User: The target is the cell division protein SepF from Oceanivirga, and the binder is an 85-residue miniprotein. How does the starting design sit?
Target: MAVKFGKFINNESGEETFDFGLKIIRPLNYSSGARKIAELIKQKNIVAFNLENLSSEEAQRTYDFILGATTVLGGRIEKITDKVYASIPASISVENLEEKEEQIEE
Starting design: RRSFALIFADPDRPGDLFAFAYTRRSGRVIAAAEFAPGDDGDEVYDPNGPPEEIRRIFDRARPVAERDPAALRAYRELLRLFERQ

Co-folded model of the target and the binder:
């Protein structure tokens, strides 16, 4: 496969009174990067984070930290590709592109 | 129309990330991109940036999206919505 497809994210009915934001971060280290990403998640952004610049140990620590923050806020993490993930707020549904097409094409 | 987003990476350049979203409340398309370290560091485009910045992200993303029929369909829908604003 030449291109790893992305995630198609839908906002469910009963949405909040404001739009969600969209951020991409490639942290250089765990100590500042993890907290920066968590703050963006708290601000109700879809946050894609690319861990490629981190050592395996820092990448695992950063991922686990972000998973904790995401989970407490009711969201979930989706894997985009190797070392790249997205934190998705609870108010937003995520489906694979092919699955979304099947559901929308009724 | 519901809010939705498309997030994908270039498999030949794993540091190149593209994200687009249509938000139902605003009726607007927003975009963000990250490019490989050989470019000027971390690039986090302002999702409320000017239309020309968003257009540049679409232009950079097009050849990657064209490699996957499902991604291309979502990309074209987002581009169509962007061009209507």
């Amino acid at each position: 496969m030449a291109v790893k497809f992305g995630k198609f994210i839908n906002n469910e009915s009963g949405e909040e009174t404001f739009d969600f934001g969209l951020k991409i971060i490639r942290p250089l280290n765990y100590s500042s990067g993890a907290r920066k990403i968590a703050e963006l998640i708290k601000q109700k952004n879809i946050v894609a984070f690319n861990l490629e610049n981190l050592s395996s140990e820092e990448a695992q620590r950063t991922y686990d930290f972000i998973l904790g923050a995401t989970t407490v806020l009711g969201g979930r993490i989706e894997k985009i590709t190797d070392k790249v993930y997205a934190s998705i707020p609870a108010s937003i549904s995520v489906e694979n592109l092919e699955e979304k097409e099947e559901q929308i094409e009724e | 129309r519901r809010s939705f987003a498309l997030i994908f990476a270039d498999p030949d350049r794993p540091g190149d990330l593209f994200a687009f979203a249509y938000t139902r409340r605003s009726g607007r398309v927003i975009a963000a991109a990250e490019f490989a370290p050989g470019d000027d560091g971390d690039e986090v485009y302002d999702p409320n940036g000017p239309p020309e910045e968003i257009r540049r992200i679409f232009d950079r993303a097009r050849p990657v999206a064209e490699r996957d029929p499902a991604a291309l369909r979502a990309y074209r829908e987002l581009l169509r919505l962007f061009e209507r604003q």

Model: In the model, the binder lays its strands against strands of the target. Its Leu17, Ala19 and Ala32 pack on the target's Ile24, with Ala19 also on Leu22. Ile7 packs on target Ile80 and shares a backbone hydrogen bond with Gly6. Glu34 forms a salt bridge with target Arg26, and Ala21 and Thr23 lie on Phe20. All of this is computed: the poses are modelled, and every verdict on binding is a prediction, not a measurement. A variant's edits are kept only if it is predicted to beat the working design.

User: Take S3R/A71G. Ser3, in a loop near the start of the chain, packs on target Phe20; Ala71, in helix 2, has no steady target contact. Is this variant predicted to be a stronger or a weaker candidate?

Model: Weaker, it seems, and by a wide predicted margin. The model no longer places the binder with confidence, so there are no new contacts to read. Possibly a long, charged arginine suits the space by Phe20 less well than a small serine. The working design stays as it is.

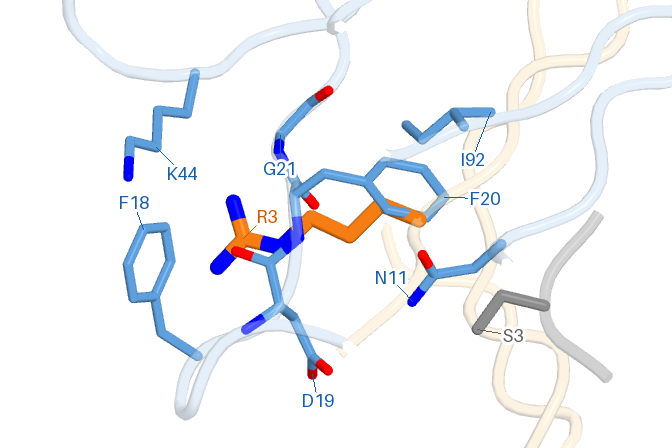
S3R, with the variant laid onto the earlier design's pose: old side chain gray, new one orange, and target residues, including Phe18, Phe20 and Lys44, blue. The close-ups each come from a single predicted structure, whose polar contacts are dashed; the discussion ignores those that don't recur across predictions.

User: How does A5Q/L17F compare with the working design in predicted affinity? Ala5, in strand 1, lightly touches target Lys7, Phe8 and Ile46. Leu17, in strand 2, packs on target Ile24 and Val84.

Model: It is predicted to fall far short. Again the placement is too uncertain to interpret. One inference is that bulkier, polar glutamine fits poorly where small alanine met Phe8 and Ile46, but the phenylalanine may be just as much at fault. Neither edit is kept.

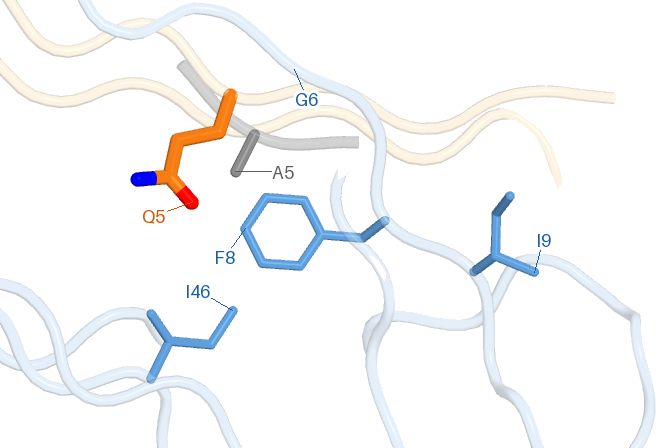
A5Q beside target residues Gly6, Phe8, Ile9 and Ile46.

User: Next, Y45R/D68M. Tyr45, in strand 4, has no steady target contact, and Asp68, in a loop, packs on target Val3. Is this variant predicted to bind more or less avidly?

Model: More avidly, by a plain predicted margin, so both edits join the working design. Arg45 now packs on target Ile24 and shares a backbone hydrogen bond with it, while Met68 stays on Val3. Elsewhere, the backbone of Asp39 bonds to target Arg26, and Val44 reaches Lys36. Methionine probably suits Val3 better because it is nonpolar where aspartate was charged, though the two edits' shares can't be separated.

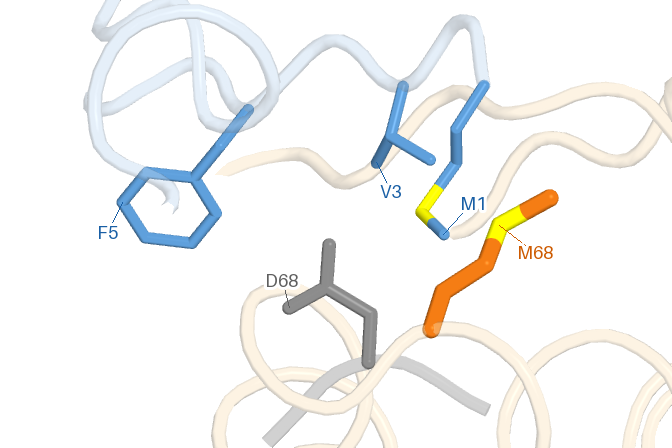
D68M beside target residues Met1, Val3 and Phe5.

User: And F8E/A19G? Phe8, in strand 1, lightly touches target Val3 and Ile80; Ala19, in strand 2, packs on target Leu22. Stronger or weaker, by prediction?

Model: Weaker, it seems, with a large predicted drop. No dependable pose emerges, so the new contacts are unknown. A likely factor is glutamate's charge beside the nonpolar Val3 and Ile80. The working design keeps Phe8 and Ala19.

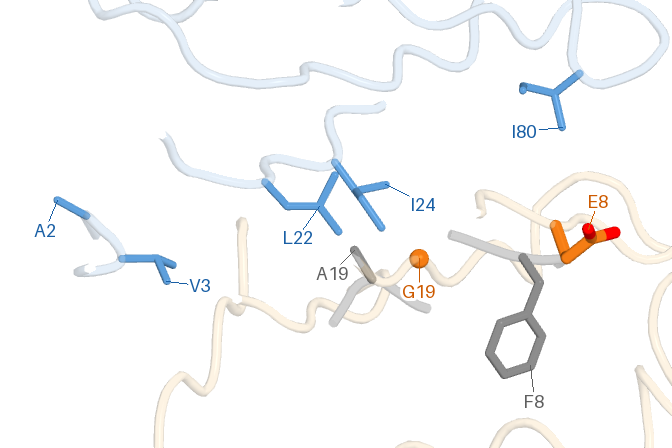
F8E and A19G, with target residues Val3, Leu22, Ile24 and Ile80 among those drawn.

User: I would like to know how R2M/L17W compares with the working design in predicted affinity. Arg2, in the first loop, packs on target Ile9, and Leu17 still lies on Ile24 and Val84.

Model: It is predicted to fall well short, and the working design is unchanged. The pose shifts: Trp17 keeps Val84 but loses Ile24, and Met2 has no steady contact. A new hydrogen bond from Asp42 to target Ser32 doesn't make up for this. Tryptophan may simply be too large for leucine's place, though R2M could also contribute.

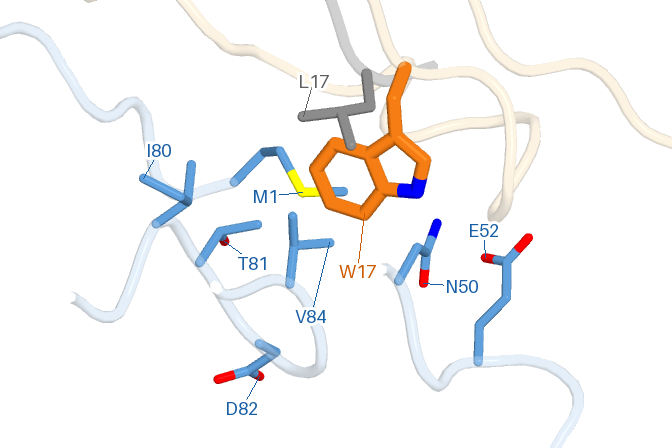
L17W, with target residues Ile80, Thr81 and Val84 among those drawn.

User: Consider F20K/R25G/A70G. Phe20, in strand 2, grazes target Leu22. Arg25, in a loop, packs on target Thr17, Phe18 and Asp19. Ala70, in helix 2, grazes target Leu97 and Glu101. Is it predicted to bind less or more avidly?

Model: Less avidly, by a large predicted margin, and none of the three is kept. The model can't settle on a pose. Glycine at position 25 removes a whole side chain, including a positive charge near Asp19, which may be part of the loss.

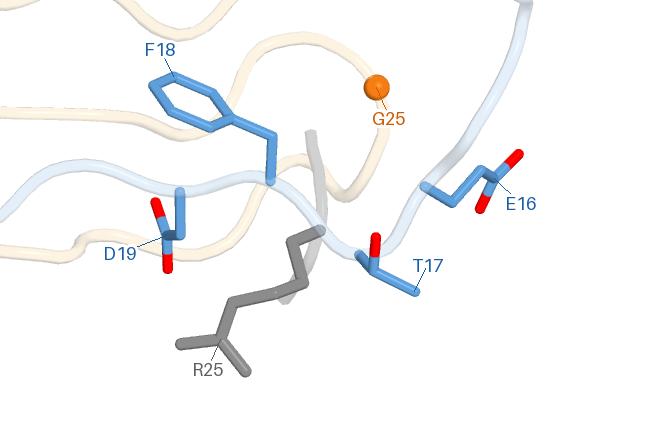
R25G, with the variant laid onto the earlier design's pose, beside target residues Glu16, Thr17, Phe18 and Asp19.

User: What about gentler swaps, F4Y/I7V/F20W? In strand 1, Phe4 packs on target Lys7 and Ile7 on target Ile80; Phe20 grazes Leu22. Would this be a stronger or a weaker candidate?

Model: Weaker, it seems, and again the predicted drop is large, so the old residues stay. Yet the edited positions hold on: Tyr4 keeps Lys7 and gains a backbone hydrogen bond with target Phe8, Val7 keeps Ile80, and Trp20 still grazes Leu22. What disappears is Arg25's packing on Thr17 and Phe18, and Ile30's on Leu22. These contacts don't fully explain so large a drop.

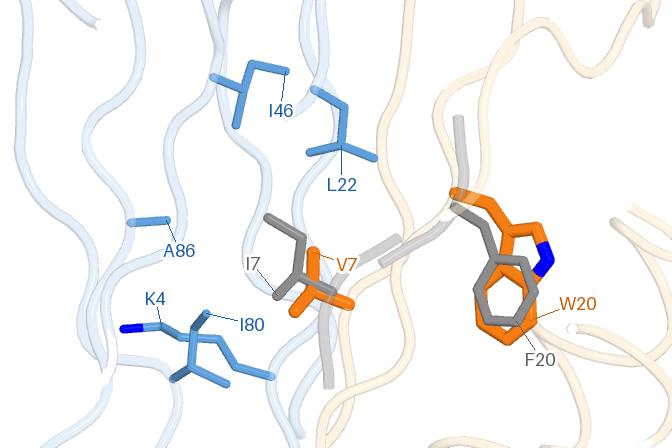
I7V and F20W, with target residues Leu22, Ile46 and Ile80 among those drawn.

User: How does L6K/V44P compare in predicted affinity? Leu6, in strand 1, packs on target Phe5; Val44, in strand 4, packs on target Lys23, Ile25, Lys36 and Leu40.

Model: It is predicted to fall far short of the working design, which keeps Leu6 and Val44. The pose shifts. Lys6 forms a salt bridge with target Glu95, but Pro44 holds only Leu40. Phe4 moves from Lys7 to Ser93, and Thr23 from Phe20 to Phe18. Proline is a poor fit for a strand because its backbone can't hydrogen-bond in the usual way, which may have contributed.

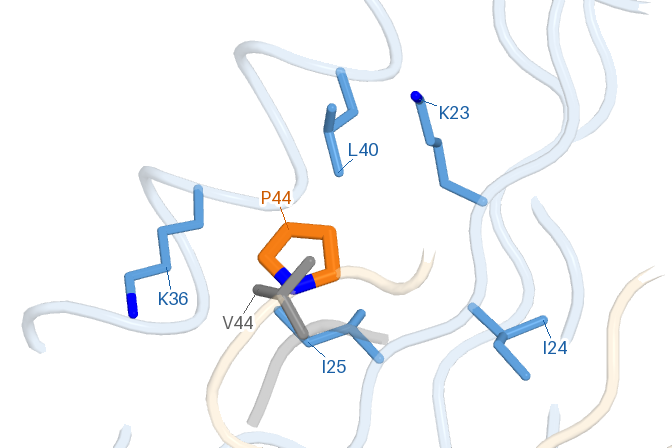
V44P beside target residues Lys23, Ile24, Ile25, Lys36 and Leu40.

User: Then R2K/F20V. Arg2 packs on target Ile9, and Phe20 grazes Leu22. Less or more avid, by prediction?

Model: Less avid, by a wide predicted margin; neither edit is carried forward. Lys2 still packs on Ile9, but Val20 has no steady contact. Thr23 loses Phe20, Arg25 loses Thr17 and Ile30 loses Leu22, while Phe35 gains Ile24, Ile25 and Arg26. Since lysine keeps both the charge and the contact at position 2, the smaller valine is the likelier problem, but that remains a guess.

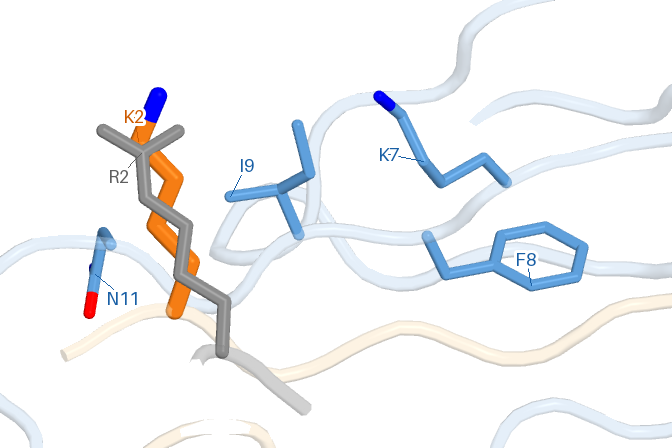
R2K beside target residues Lys7, Phe8, Ile9 and Asn11.

User: Now R24E/A33S/D46E. Arg24, in a loop, has no steady target contact. Ala33, in strand 3, grazes target Ile24, and Asp46, in strand 4, grazes target Lys23. Stronger or weaker?

Model: Weaker, it seems; the predicted loss is plain, though not among the largest. Glu46 actually gains a salt bridge with Lys23, Ser33 still grazes Ile24, and Glu24 touches nothing steadily. Arg25 loses Phe18, and Asp39 loses its backbone bond to Arg26. The contacts don't show which edit is responsible. All three are dropped.

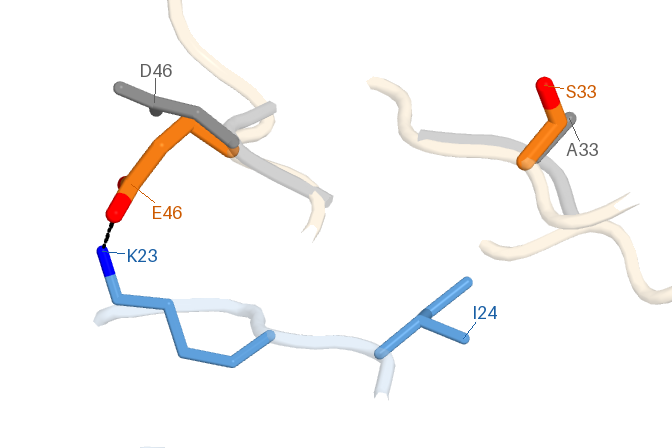
D46E and A33S beside target residues Lys23 and Ile24.

User: How does T23D/I30T/E34D compare with the working design? Thr23, in strand 2, packs on target Asp19 and Phe20. In strand 3, Ile30 packs on Leu22, and Glu34 packs on Ile24 and Arg26, with a salt bridge to the arginine.

Model: It is predicted to outperform it plainly, and all three edits are carried forward. Asp34 keeps Ile24 and the salt bridge, Asp23 only grazes Phe18, and Thr30 has no steady contact. Ile7 gains Leu22, and Asp42 gains a hydrogen bond to Ser32. Against that, Arg25 loses Phe18, Ala32 loses Ile24 and Val44 loses Lys36. Keeping a negative charge opposite Arg26 probably helps E34D to be tolerated, but the contacts don't explain the overall gain.

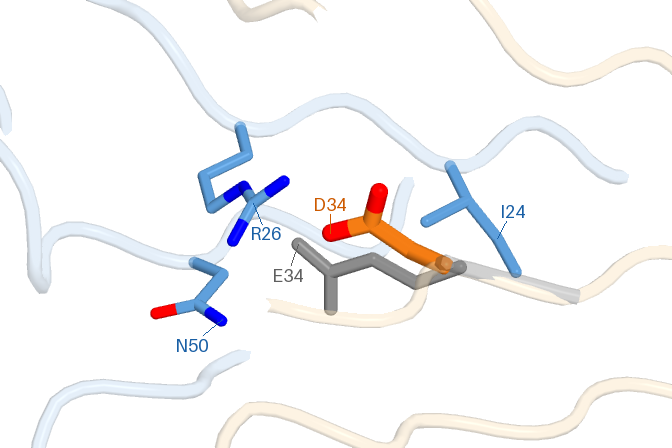
E34D beside target residues Ile24, Arg26 and Asn50.

User: On that new basis, try L6E/D23M/R25V. Leu6 grazes target Val3, Lys4 and Leu97, Asp23 grazes Phe18, and Arg25 grazes Glu16. Is it predicted to bind more or less avidly?

Model: Less avidly, with a large predicted loss, so the working design stands. The binder's position becomes too uncertain to give any contacts. Valine removes a positive charge near Glu16, a plausible part of the cause, but the other two edits can't be cleared.

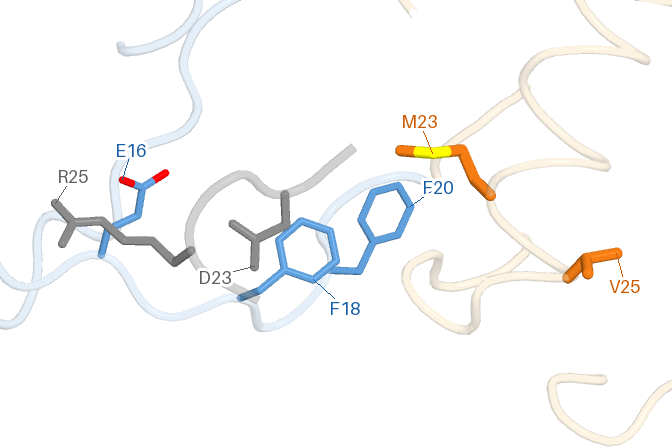
R25V and D23M, with the variant laid onto the earlier design's pose, beside target residues Glu16, Phe18 and Phe20.

User: A33S returns, this time as A33S/P47G. Ala33 grazes target Ile24, and Pro47, in a loop, packs on target Leu22. Stronger or weaker?

Model: Stronger, it seems, by a plain predicted margin, and both edits are kept. The pose shifts, and Gly47 now shares a backbone hydrogen bond with Leu22. Ser3 and Ala5 form similar bonds with target Asn11 and Ile9, and Phe4 packs on Phe8. Ile7 loses Leu22 and Asp42 loses Pro27, while Ser33 grazes Ile24 as before. Glycine's backbone is freer than proline's to hydrogen-bond, which may explain part of the gain.

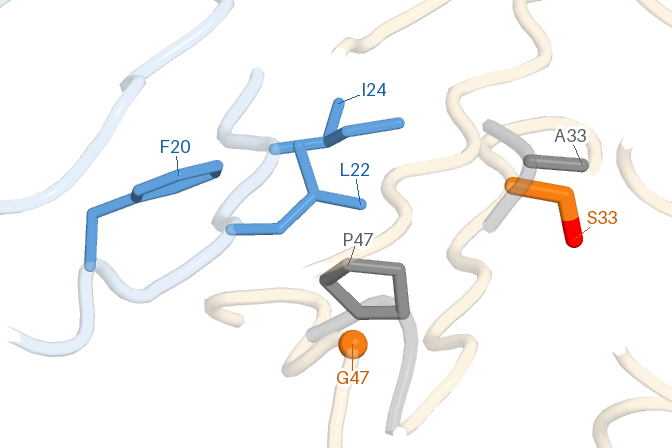
P47G and A33S beside target residues Phe20, Leu22 and Ile24.

User: How does P11K/D34W/G41D compare in predicted affinity? Pro11, in a loop, packs on target Phe5. Asp34 packs on Ile24 and holds the salt bridge with Arg26. Gly41, in a loop, shares a backbone hydrogen bond with Arg26.

Model: It is predicted to fall plainly short, so none of it is kept. Oddly, it gains contacts. Trp34 spreads over Ile24, Ile25, Arg26 and Asn50; Asp41 keeps its backbone bond and adds a salt bridge with Arg26, packing on Leu28 and a hydrogen bond to Asn53. Lys11 moves to Ala2, and Ala19 loses Ile24. These contacts don't account for the decline.

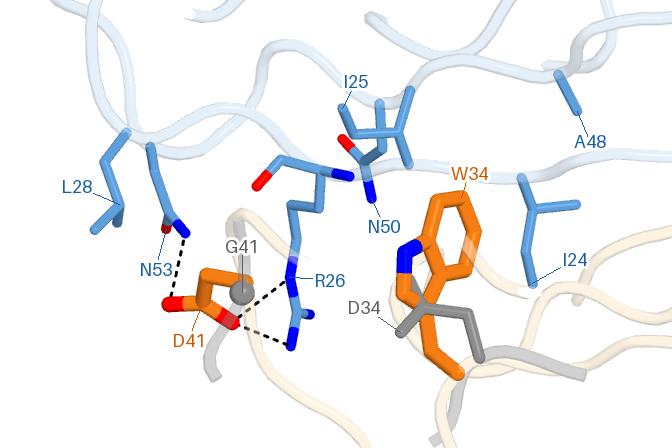
D34W and G41D, with target residues Ile24, Arg26, Leu28 and Asn53 among those drawn.

User: And R2A/R25V/E43F? Arg2 grazes target Asn10, Asn11 and Glu12, Arg25 grazes Thr17 and Phe18, and Glu43, in a loop, grazes Ile24 and Ile25. Less or more avid?

Model: Less avid, by a plain predicted margin; the working design is unchanged. Ala2 only grazes Lys7, Val25 packs on Thr17, and Phe43 adds a light touch on Arg26. Farther off, Ile7 loses Ile9, Ala9 loses its backbone bond with Phe5, and Pro11 loses Phe5. Removing arginine's positive charge near Glu12 may matter, but the edits can't be separated.

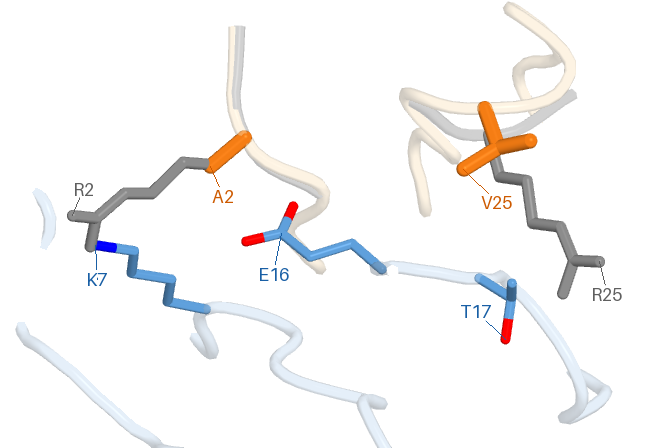
R2A and R25V, with the old binder laid onto the new pose, beside target residues Lys7, Glu16 and Thr17.

User: What of A19E/A71K? Ala19 packs on target Leu22 and Ile24, and Ala71 has no steady contact. Would it be stronger or weaker?

Model: Weaker, it seems, by a plain predicted margin, and both alanines stay. Glu19 still packs on Leu22 and Ile24, and its side chain hydrogen-bonds to the backbone of Lys23; Lys71 grazes Asn96. But the pose shifts, and the backbone bonds of Ser3 with Asn11 and Ala5 with Ile9 are lost, as is Phe4's packing on Phe8. A charged glutamate is probably ill at ease beside two nonpolar side chains.

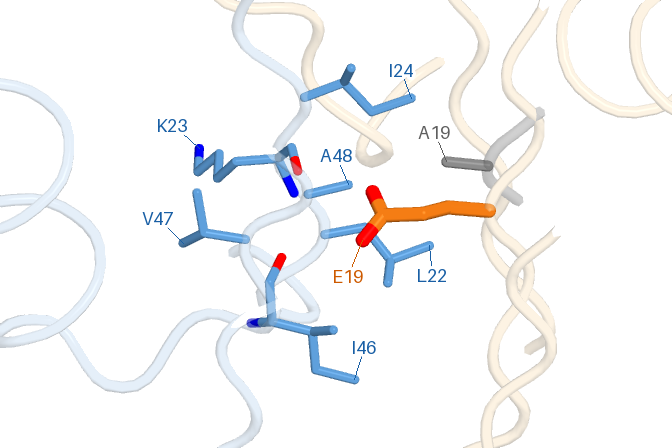
A19E, with target residues Leu22, Lys23 and Ile24 among those drawn.

User: How does F4V/A9V/P69K compare with the working design? Phe4 packs on target Phe8, Ala9 shares a backbone hydrogen bond with target Phe5, and Pro69, in helix 2, has no steady contact.

Model: It is predicted to fall far short, and nothing is carried forward. Val4 only grazes Gly6 and Phe8, Val9 packs on Thr81 in place of its bond with Phe5, and Lys69 grazes Glu101. Valine is smaller than phenylalanine and not aromatic, so it probably gives Phe8 less to pack against.

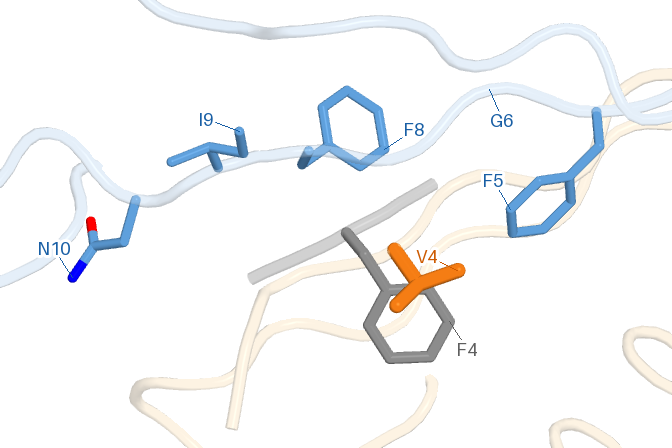
F4V, with target residues Phe5, Gly6, Phe8 and Ile9 among those drawn.

User: Which design comes out best overall?

Model: The A33S/P47G variant, which also carries Y45R, D68M, T23D, I30T and E34D. It is predicted to bind far better than the starting design.
Final design: RRSFALIFADPDRPGDLFAFAYDRRSGRVTAASDFAPGDDGDEVRDGNGPPEEIRRIFDRARPVAERMPAALRAYRELLRLFERQ

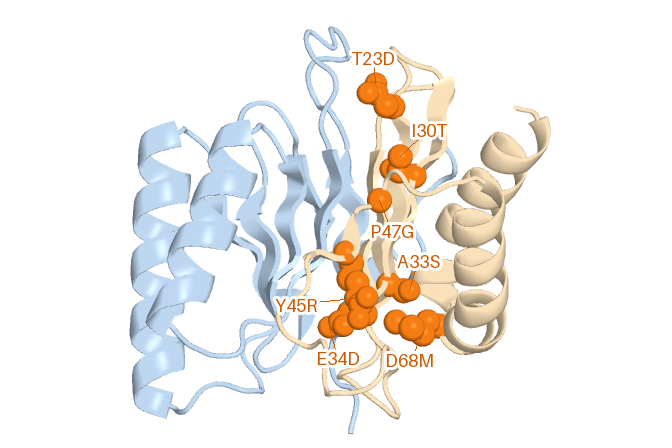
The whole final complex, target pale blue and binder pale orange, with the side chains that differ from the start as orange spheres.

User: So what does this target want from a binder?

Model: The predictions favor a strand-rich face with modest nonpolar side chains. Leu17, Ala19 and Ala32 cover target Ile24, with help from Leu22 and Val84. Variants with phenylalanine or tryptophan at 17, or glycine or glutamate at 19, all do worse. Phe4 belongs on target Phe8, and Val44 on Lys23 and Leu40.

Backbone bonds matter too: Ser3, Ala5, Ile7 and Ala9 pair along one target strand and the loop before it, while Gly41, Arg45 and Gly47 pair with Arg26, Ile24 and Leu22. It seems wise to avoid proline at 44 and to keep glycine at 47.

For charge, an acid at 34 suits Arg26, and Asp46 suits Lys23. Keep Arg25, since glycine and valine there both appear in losing variants. Keep Phe20 as well: lysine, tryptophan and valine all accompany large losses, though its own contact is slight. Avoid charge at Leu6 and Phe8. Asp23 is less certain, as it sits near the target's like-charged Asp19 yet arrived with a gain.

Two cautions apply. Every variant combines edits, so no single one is proven responsible. And added contacts are no guarantee: several variants gain salt bridges and are still predicted to bind worse.